The target is a carrier domain-containing protein from Pseudomonas.

Target sequence: MVSSLERVEIEREVIEILSGSLMQSDRLIGSDSQLVKDLYVDSIVLIEMILELNERFGIELFEVEVAEWKTVREICRSVESCIVQKL

Starting antibody Fv, numbered sequentially along each chain: VH: QVQLQQSGPGLVKPSQTLSLTCGISGDSIDAFFVLWNWLRQSPSRGLEWLGRTDPKFEGRNDYAVSMKSRITINPDTSRNQFSLQLNSVTPEDTAVYYCARGRIYVRRGVLVGFDVWGRGTLVTVSS VL: QSVLTQPPSASGTPGQRVTISCSGSSSNIGYREVNWYQQVPGKPPKLLIYYNDKRPSGVSDRFSGSKSGTSASLAISGLQSEDEADYYCEATERGTRDAVFGGGTKLTVL

Here is the predicted structure of the unmutated complex.
Amino acid sequence: MVSSLERVEIEREVIEILSGSLMQSDRLIGSDSQLVKDLYVDSIVLIEMILELNERFGIELFEVEVAEWKTVREICRSVESCIVQKL
Amino acid sequence: QVQLQQSGPGLVKPSQTLSLTCGISGDSIDAFFVLWNWLRQSPSRGLEWLGRTDPKFEGRNDYAVSMKSRITINPDTSRNQFSLQLNSVTPEDTAVYYCARGRIYVRRGVLVGFDVWGRGTLVTVSS
Amino acid sequence: QSVLTQPPSASGTPGQRVTISCSGSSSNIGYREVNWYQQVPGKPPKLLIYYNDKRPSGVSDRFSGSKSGTSASLAISGLQSEDEADYYCEATERGTRDAVFGGGTKLTVL
Repeated sequence: MVSSLERVEIEREVIEILSGSLMQSDRLIGSDSQLVKDLYVDSIVLIEMILELNERFGIELFEVEVAEWKTVREICRSVESCIVQKL
Repeated sequence: QVQLQQSGPGLVKPSQTLSLTCGISGDSIDAFFVLWNWLRQSPSRGLEWLGRTDPKFEGRNDYAVSMKSRITINPDTSRNQFSLQLNSVTPEDTAVYYCARGRIYVRRGVLVGFDVWGRGTLVTVSS
Repeated sequence: QSVLTQPPSASGTPGQRVTISCSGSSSNIGYREVNWYQQVPGKPPKLLIYYNDKRPSGVSDRFSGSKSGTSASLAISGLQSEDEADYYCEATERGTRDAVFGGGTKLTVL
């Protein structure tokens, strides 16, 4: 289980990666932001983000979990889960 | 087994619109982690990527920088096919046109190139 | 003209090992994976190598790929007459997200 501080840092990193891929301000992205409806995420952005997440956190995200993402919060939960399972 | 069936006219007059269609069998056009591409090949330009559509993610399209002003790619989920429209053609647009599937493997964050191709359609632009 | 640079031709004799180079920049080969395609005359290209060095199912282990810095290489060992074809490298251009190709290498088996 990760600490509250670790959760905040995970969310910050995820939003930073999304902002770089979407050319949007960090202030427009929150944990409840919807990937498709609010952020216009597509398959290319998704893959770029997965590559950066895997590298930055030393994890491997799985297709089944990624396919179910709808919000930024769900991305953060998946990253947290992968970090815990690595330990 | 996924197969791509191309159709469209092989002769187009200069300044008109080139239109091609690619039908998909053995896969769904809105399958997750699949991109649908158009490419072309000519002796003078070699192999060129023209653009792609991503129907699963609301039909987000990418077009080659060189083609952006003239190209449209449209998915048609009800017919399981996607089309190419290239406006204002010139003889330099004469080429064999291909549709192709780009498959994405997310598990390792790997983009796979064009793993299934149509047979190609020669389109000649001439008066 | 082509974004990636390949030699226009290569040749070898049966049983020989041949390499085909592909040169790019930090914005394409230095950024993402390199793919290779084989094209037999009269047919569409066929995916031969993806992600620098991976072979799709059904591709002989005589074909191998590598990448170093801004360059990639395709090697064909135990050269056979059916390997006579055109070979293309491909990568993703950073920023634009364009797929970009080399000019192709015509391999002749002597």

All structures and outcomes here are computed predictions, and none comes from an experiment.

## Mutant 1

Heavy-chain R52G + R60S sharply decreases predicted affinity relative to the starting design. In CDR-H2, Arg52 only grazes target Ile44, while Arg60 lies against target Tyr40 and Asp42 and hydrogen-bonds to the Tyr40 backbone. The mutant cannot be placed reliably on the target. Removing positive charge near Asp42 may hurt, but neither substitution can be blamed alone.

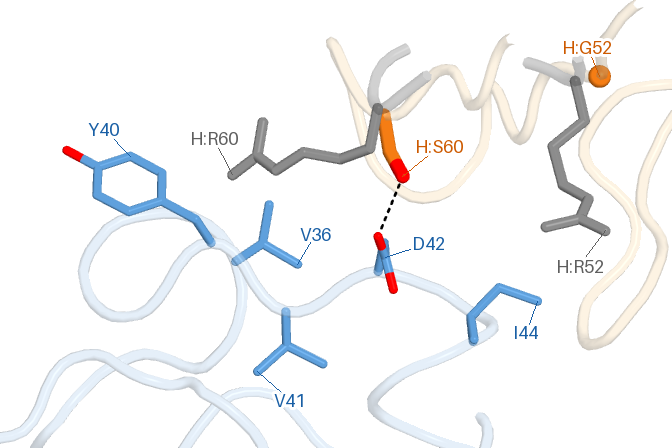
Heavy-chain R52G + R60S near target Tyr40, Asp42 and Ile44, with old side chains gray, new ones orange and target residues blue. These views use one predicted model apiece and draw its polar contacts as dashes; the text goes by what most predictions agree on, which may be fewer bonds.

## Mutant 2

With heavy-chain Y105F + light-chain R97L, predicted affinity decreases. Tyr105 in CDR-H3 merely brushes target Glu63, whereas Arg97 in CDR-L3 forms a salt bridge with target Asp42 and rests against target Ile44. No dependable binding mode emerges. Leucine cannot pair with a carboxylate, making it the likelier cause.

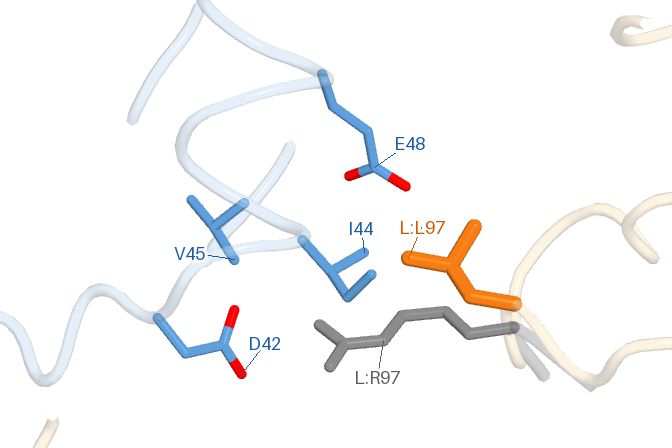
Light-chain R97L, overlaid on the earlier pose, near target Asp42 and Ile44.

## Mutant 3

Heavy-chain D54N + Y105K brings a large decrease in predicted affinity. Asp54 in CDR-H2 sits near the like charge of target Asp42, so neutralizing it looks attractive, but it also hydrogen-bonds to target Ser43, including its backbone. The mutant's placement is uncertain. Those bonds may outweigh the repulsion, although lysine at the lightly engaged position 105 could also be responsible.

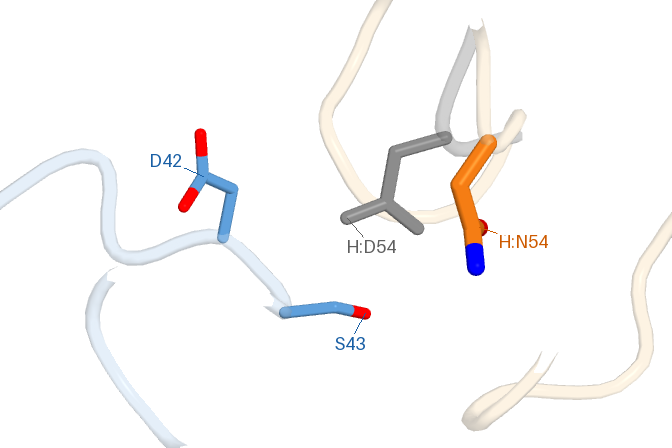
Heavy-chain D54N, overlaid on the earlier pose, beside target Asp42 and Ser43.

## Mutant 4

Light-chain R97F alone decreases predicted affinity and leaves the complex poorly defined. Phenylalanine could in principle cover target Ile44, but it cannot replace the salt bridge to target Asp42. Together with mutant 2, this suggests that the position needs charge as well as bulk.

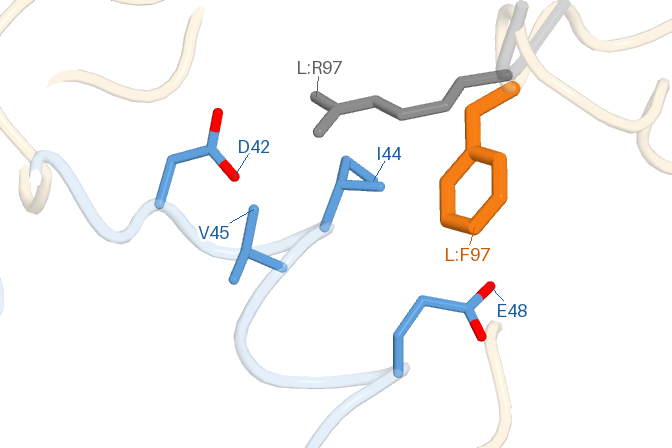
Light-chain R97F near target Asp42, Ile44, Val45 and Glu48.

## Mutant 5

Predicted affinity increases with heavy-chain F33L. In CDR-H1, Phe33 lies against target Val66, while the smaller leucine meets target Ser43. Neighboring heavy-chain Phe32 now reaches target Leu46, Glu63 and Val66, although heavy-chain Arg60 loses its hydrogen bond to target Tyr40. Leucine probably lets the loop settle more closely against the helices. This becomes the best design so far.

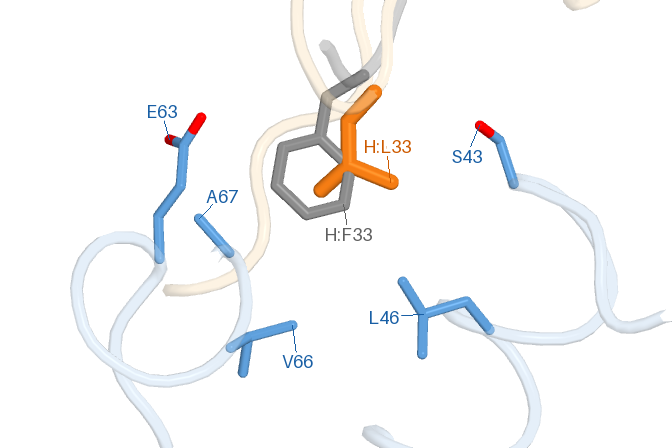
Heavy-chain F33L near target Ser43, Leu46 and Val66.

## Mutant 6

Heavy-chain F32Y + R52F decreases predicted affinity steeply. Phe32 covers target Leu46, Glu63, Val66 and Ala67, but tyrosine only skims target Val64. Phe52 does gain firmer contact with target Ile44. However, the antibody shifts, heavy-chain Ile104 leaves target Ser43 and Ile47, and heavy-chain Asp62 approaches the like-charged target Asp42. The added hydroxyl may fit this largely nonpolar patch poorly, though either substitution could drive the movement.

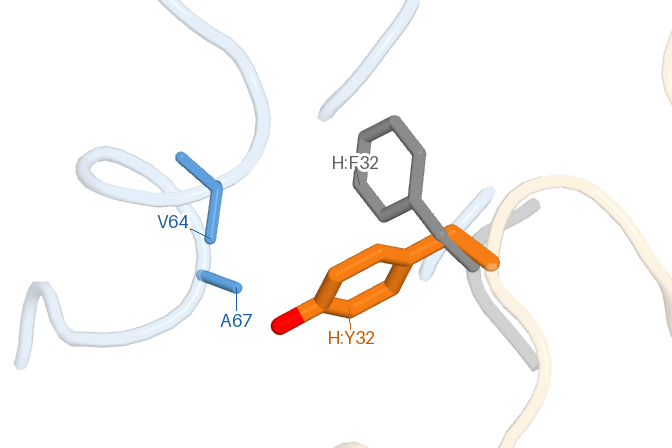
Heavy-chain F32Y near target Val64 and Ala67, with the old binder overlaid on the new pose.

## Mutant 7

For heavy-chain L33F + F57N, predicted affinity decreases greatly. This reverses the change at position 33 and removes the CDR-H2 ring that spans target Val36, Val41, Asp42, Ser43 and Leu46. No convincing complex is modelled. Since the starting design docks with Phe33, the small, polar Asn57 probably accounts for the lost fit.

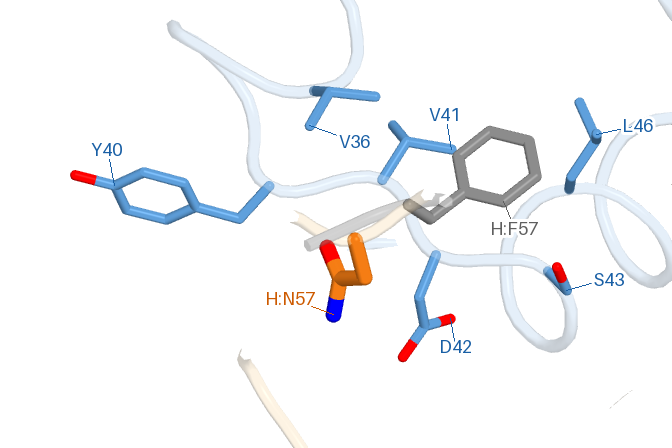
Heavy-chain F57N near target Val36, Val41, Asp42, Ser43 and Leu46.

## Mutant 8

A large decrease in predicted affinity follows heavy-chain F32S + F57L. Two rings go at once, one from around target Val66 and Ala67 and the other from around target Val36, and the binding mode becomes unclear. Leucine keeps position 57 hydrophobic but may lack the broad face needed there. The effect of Ser32 cannot be separated out.

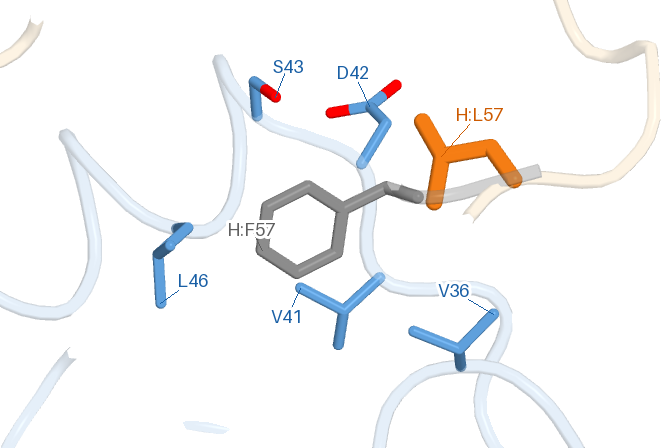
Heavy-chain F57L near target Val36, Asp42 and Leu46.

## Mutant 9

Heavy-chain V110A + light-chain T92R increases predicted affinity. Neither original residue holds a consistent contact. Ala110 in CDR-H3 now brushes target Ile47, and Arg92 in CDR-L3 forms a salt bridge with target Glu48, while heavy-chain Phe57 slips off target Leu46. The new charge pair is a plausible explanation, though it is not tested alone. Both substitutions join F33L in the best design so far.

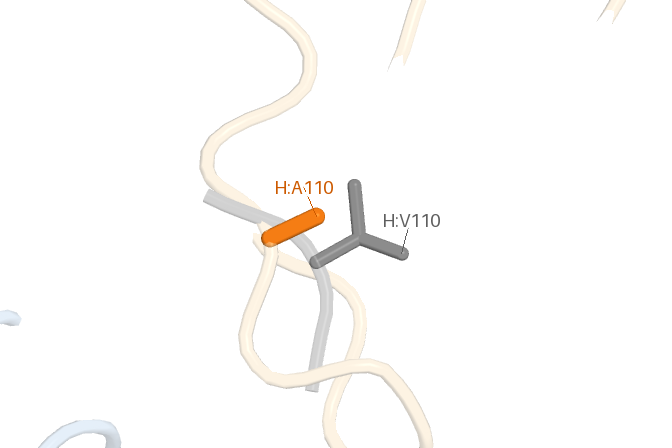
Heavy-chain V110A, with no target residue close enough to draw.

## Mutant 10

Predicted affinity decreases markedly with heavy-chain F32Y + D54R, and the antibody finds no clear position. Arginine could complement target Asp42, but it cannot accept hydrogen bonds from target Ser43 as aspartate can. Tyrosine again alters the ring beside target Val66, so either substitution may be costly.

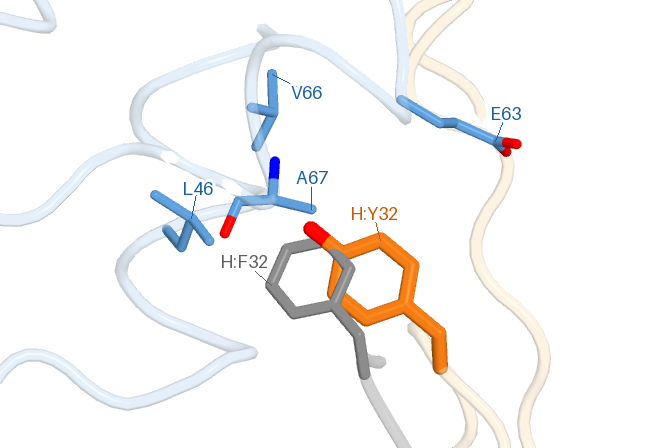
Heavy-chain F32Y near target Leu46, Glu63, Val66 and Ala67.

## Mutant 11

Heavy-chain F57W + R103F decreases predicted affinity. Tryptophan keeps target Val36 and Asp42, gives up Ser43, and reaches target Leu35, Val41 and Leu46. Position 103 in CDR-H3 only grazes target Glu63, before and after. Elsewhere, heavy-chain Phe32 loses target Leu46 and Glu63, and light-chain Arg32 loses its salt bridge to target Glu48. Wider local contact may therefore come at the expense of the overall fit.

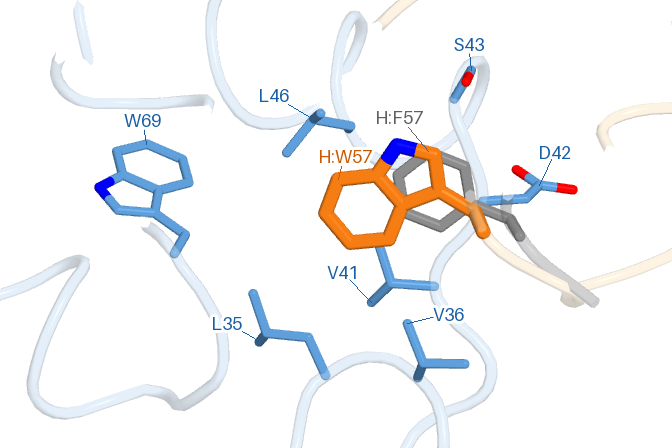
Heavy-chain F57W near target Leu35, Val36, Val41 and Leu46.

## Mutant 12

With heavy-chain D54S + F57I, predicted affinity decreases sharply and the modelled placement is unreliable. Serine is shorter than the aspartate that bonds to target Ser43, and branched isoleucine replaces the flat ring over target Val36, Asp42 and Ser43. Weakening these neighboring CDR-H2 contacts together probably unseats the loop.

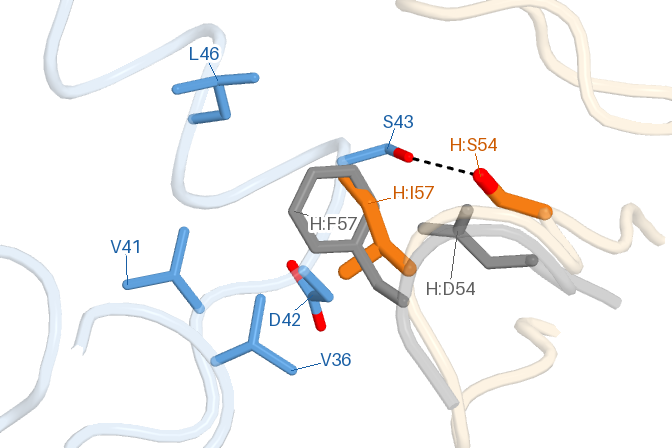
Heavy-chain D54S + F57I near target Val36, Asp42 and Ser43.

## Mutant 13

Heavy-chain F32I + R103K leads to a decrease in predicted affinity. Isoleucine retains only target Ala67 from the patch Phe32 covers, and lysine loses arginine's faint contact with target Glu63. Heavy-chain Leu35 picks up target Ser43, apparently too little to compensate. Conserving hydrophobicity and charge does not conserve the contacts.

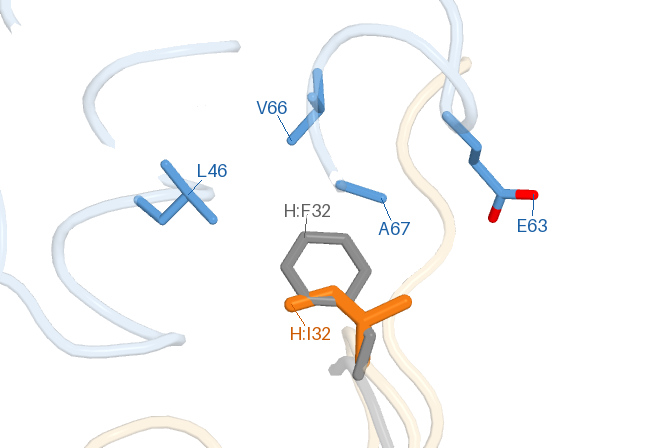
Heavy-chain F32I near target Leu46, Glu63, Val66 and Ala67.

## Mutant 14

Predicted affinity decreases with heavy-chain F57R + R103P. Arg57 hydrogen-bonds to the backbone of target Val41 and stays against Asp42, but abandons Val36 and Ser43. Pro103 meets target Ile44 as the antibody shifts. Heavy-chain Tyr105 gains target Ile50 and Leu51, while heavy-chain Arg60 leaves target Asp42. The new arrangement seems a poor trade for the aromatic contact, though proline may also constrain CDR-H3.

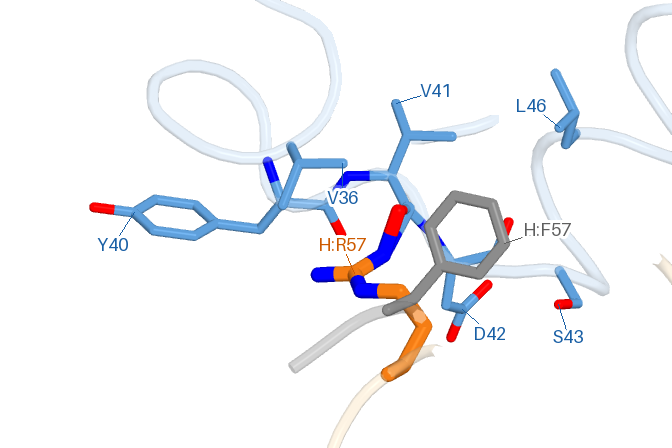
Heavy-chain F57R near target Val36, Val41 and Asp42.

## Mutant 15

With heavy-chain F32S + L111G, predicted affinity increases. Serine gives up target Leu46, Glu63 and Val66, but stays against Ala67 and hydrogen-bonds to its backbone. Leu111 in CDR-H3 has no consistent contact, and glycine lightly meets target Ile47. Heavy-chain Leu33 gains target Ala67, heavy-chain Val106 gains target Leu61, and heavy-chain Leu35 trades target Ile44 for Ser43.

Smaller residues may let both loops reseat, though the credit cannot be divided. Position 32 evidently does not require a ring, which points toward F57L as the problem in mutant 8. Both substitutions enter the best design so far.

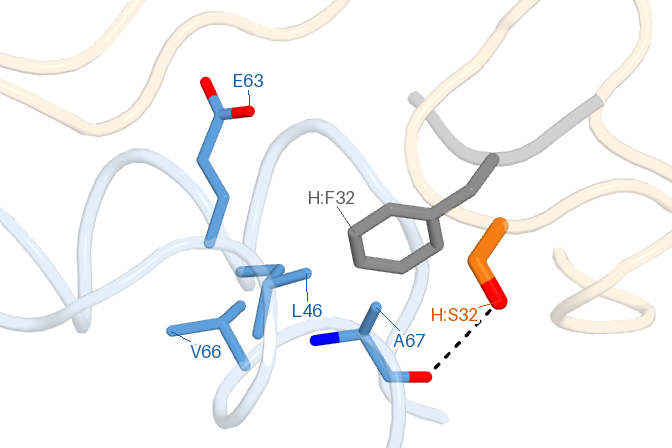
Heavy-chain F32S near target Val66 and Ala67.

## Mutant 16

Light-chain Y31K + Y51R produces a large decrease in predicted affinity. Tyr31 in CDR-L1 hydrogen-bonds to target Glu48, and Tyr51 in CDR-L2 skims target Leu51. Neither replacement keeps a lasting contact, and heavy-chain Arg107 loses its backbone hydrogen bond to target Glu60. With light-chain Arg32 and Arg92 already serving Glu48, extra positive charge may simply lack a partner.

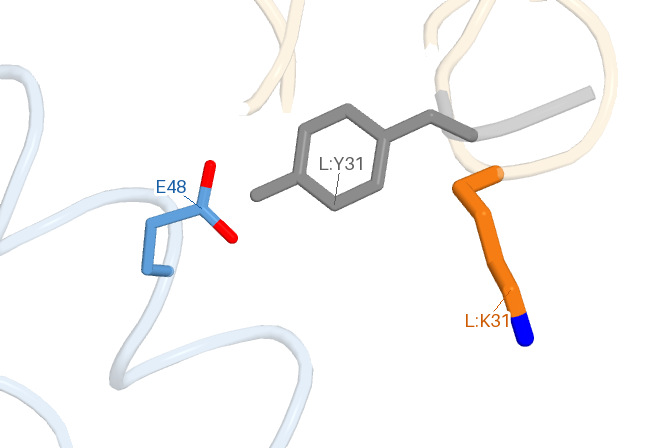
Light-chain Y31K near target Glu48.

## Mutant 17

Heavy-chain F57Y + R103S leaves predicted affinity essentially unchanged. Tyrosine keeps target Val36, Asp42 and Ser43 but not Val41 or Leu46. Serine drops the salt bridge that Arg103 by now makes with target Glu63, and heavy-chain Val106 exchanges target Leu61 and Val66 for Phe62. A similar ring seems tolerable and that salt bridge dispensable, unless the effects offset each other. Neither substitution is kept.

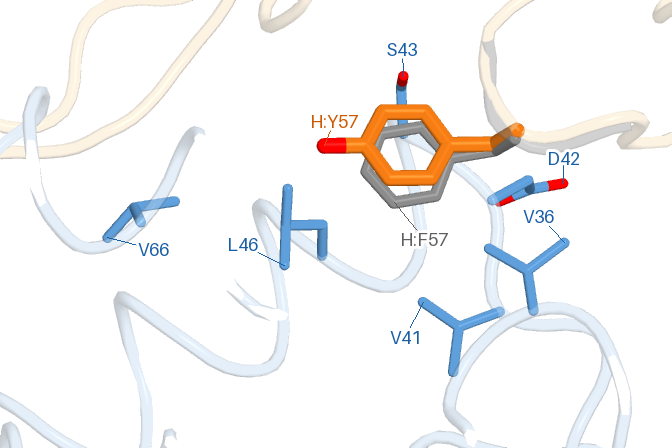
Heavy-chain F57Y near target Val36, Asp42 and Ser43.

## What the target favors

The best design overall is mutant 15, carrying heavy-chain F32S + F33L + V110A + L111G and light-chain T92R. Its interface is confidently modelled, and its predicted affinity is far higher than the starting design's.

Final sequence: VH: QVQLQQSGPGLVKPSQTLSLTCGISGDSIDASLVLWNWLRQSPSRGLEWLGRTDPKFEGRNDYAVSMKSRITINPDTSRNQFSLQLNSVTPEDTAVYYCARGRIYVRRGAGVGFDVWGRGTLVTVSS VL: QSVLTQPPSASGTPGQRVTISCSGSSSNIGYREVNWYQQVPGKPPKLLIYYNDKRPSGVSDRFSGSKSGTSASLAISGLQSEDEADYYCEARERGTRDAVFGGGTKLTVL

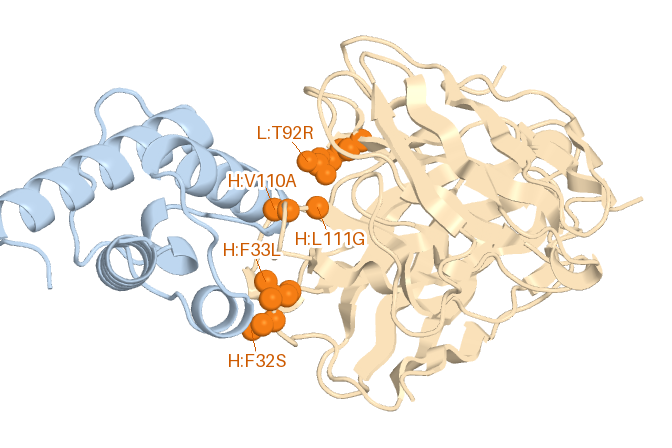
The final complex, with the target pale blue, the binder pale orange and side chains that differ from the start as orange spheres.

The predictions favor positive charges placed where they reach a carboxylate: light-chain Arg97 at target Asp42, light-chain Arg32 and Arg92 at target Glu48, and heavy-chain Arg107 at target Glu60. Light-chain Tyr31 adds a hydrogen bond to Glu48.

Around target Val36 and Ser43, they favor phenylalanine, or possibly tyrosine, at heavy-chain 57 and aspartate at heavy-chain 54, despite the nearby negative charge. Compact nonpolar side chains at heavy-chain 104, 106 and 110 cover target Ile47, Ile50, Leu51 and Val66, although 104 and 106 are never varied. Near target Ala67, heavy-chain Ser32 and Leu33 are preferred, in a design that also has glycine at heavy-chain 111.

The predictions argue against hydrophobic replacements for light-chain Arg97, nonaromatic residues at heavy-chain 57, tyrosine at heavy-chain 32, removing heavy-chain Asp54 or the Arg52 and Arg60 pair, and adding charge without a partner. Most of these lessons rest on paired substitutions, and only heavy-chain F33L and light-chain R97F are tested alone.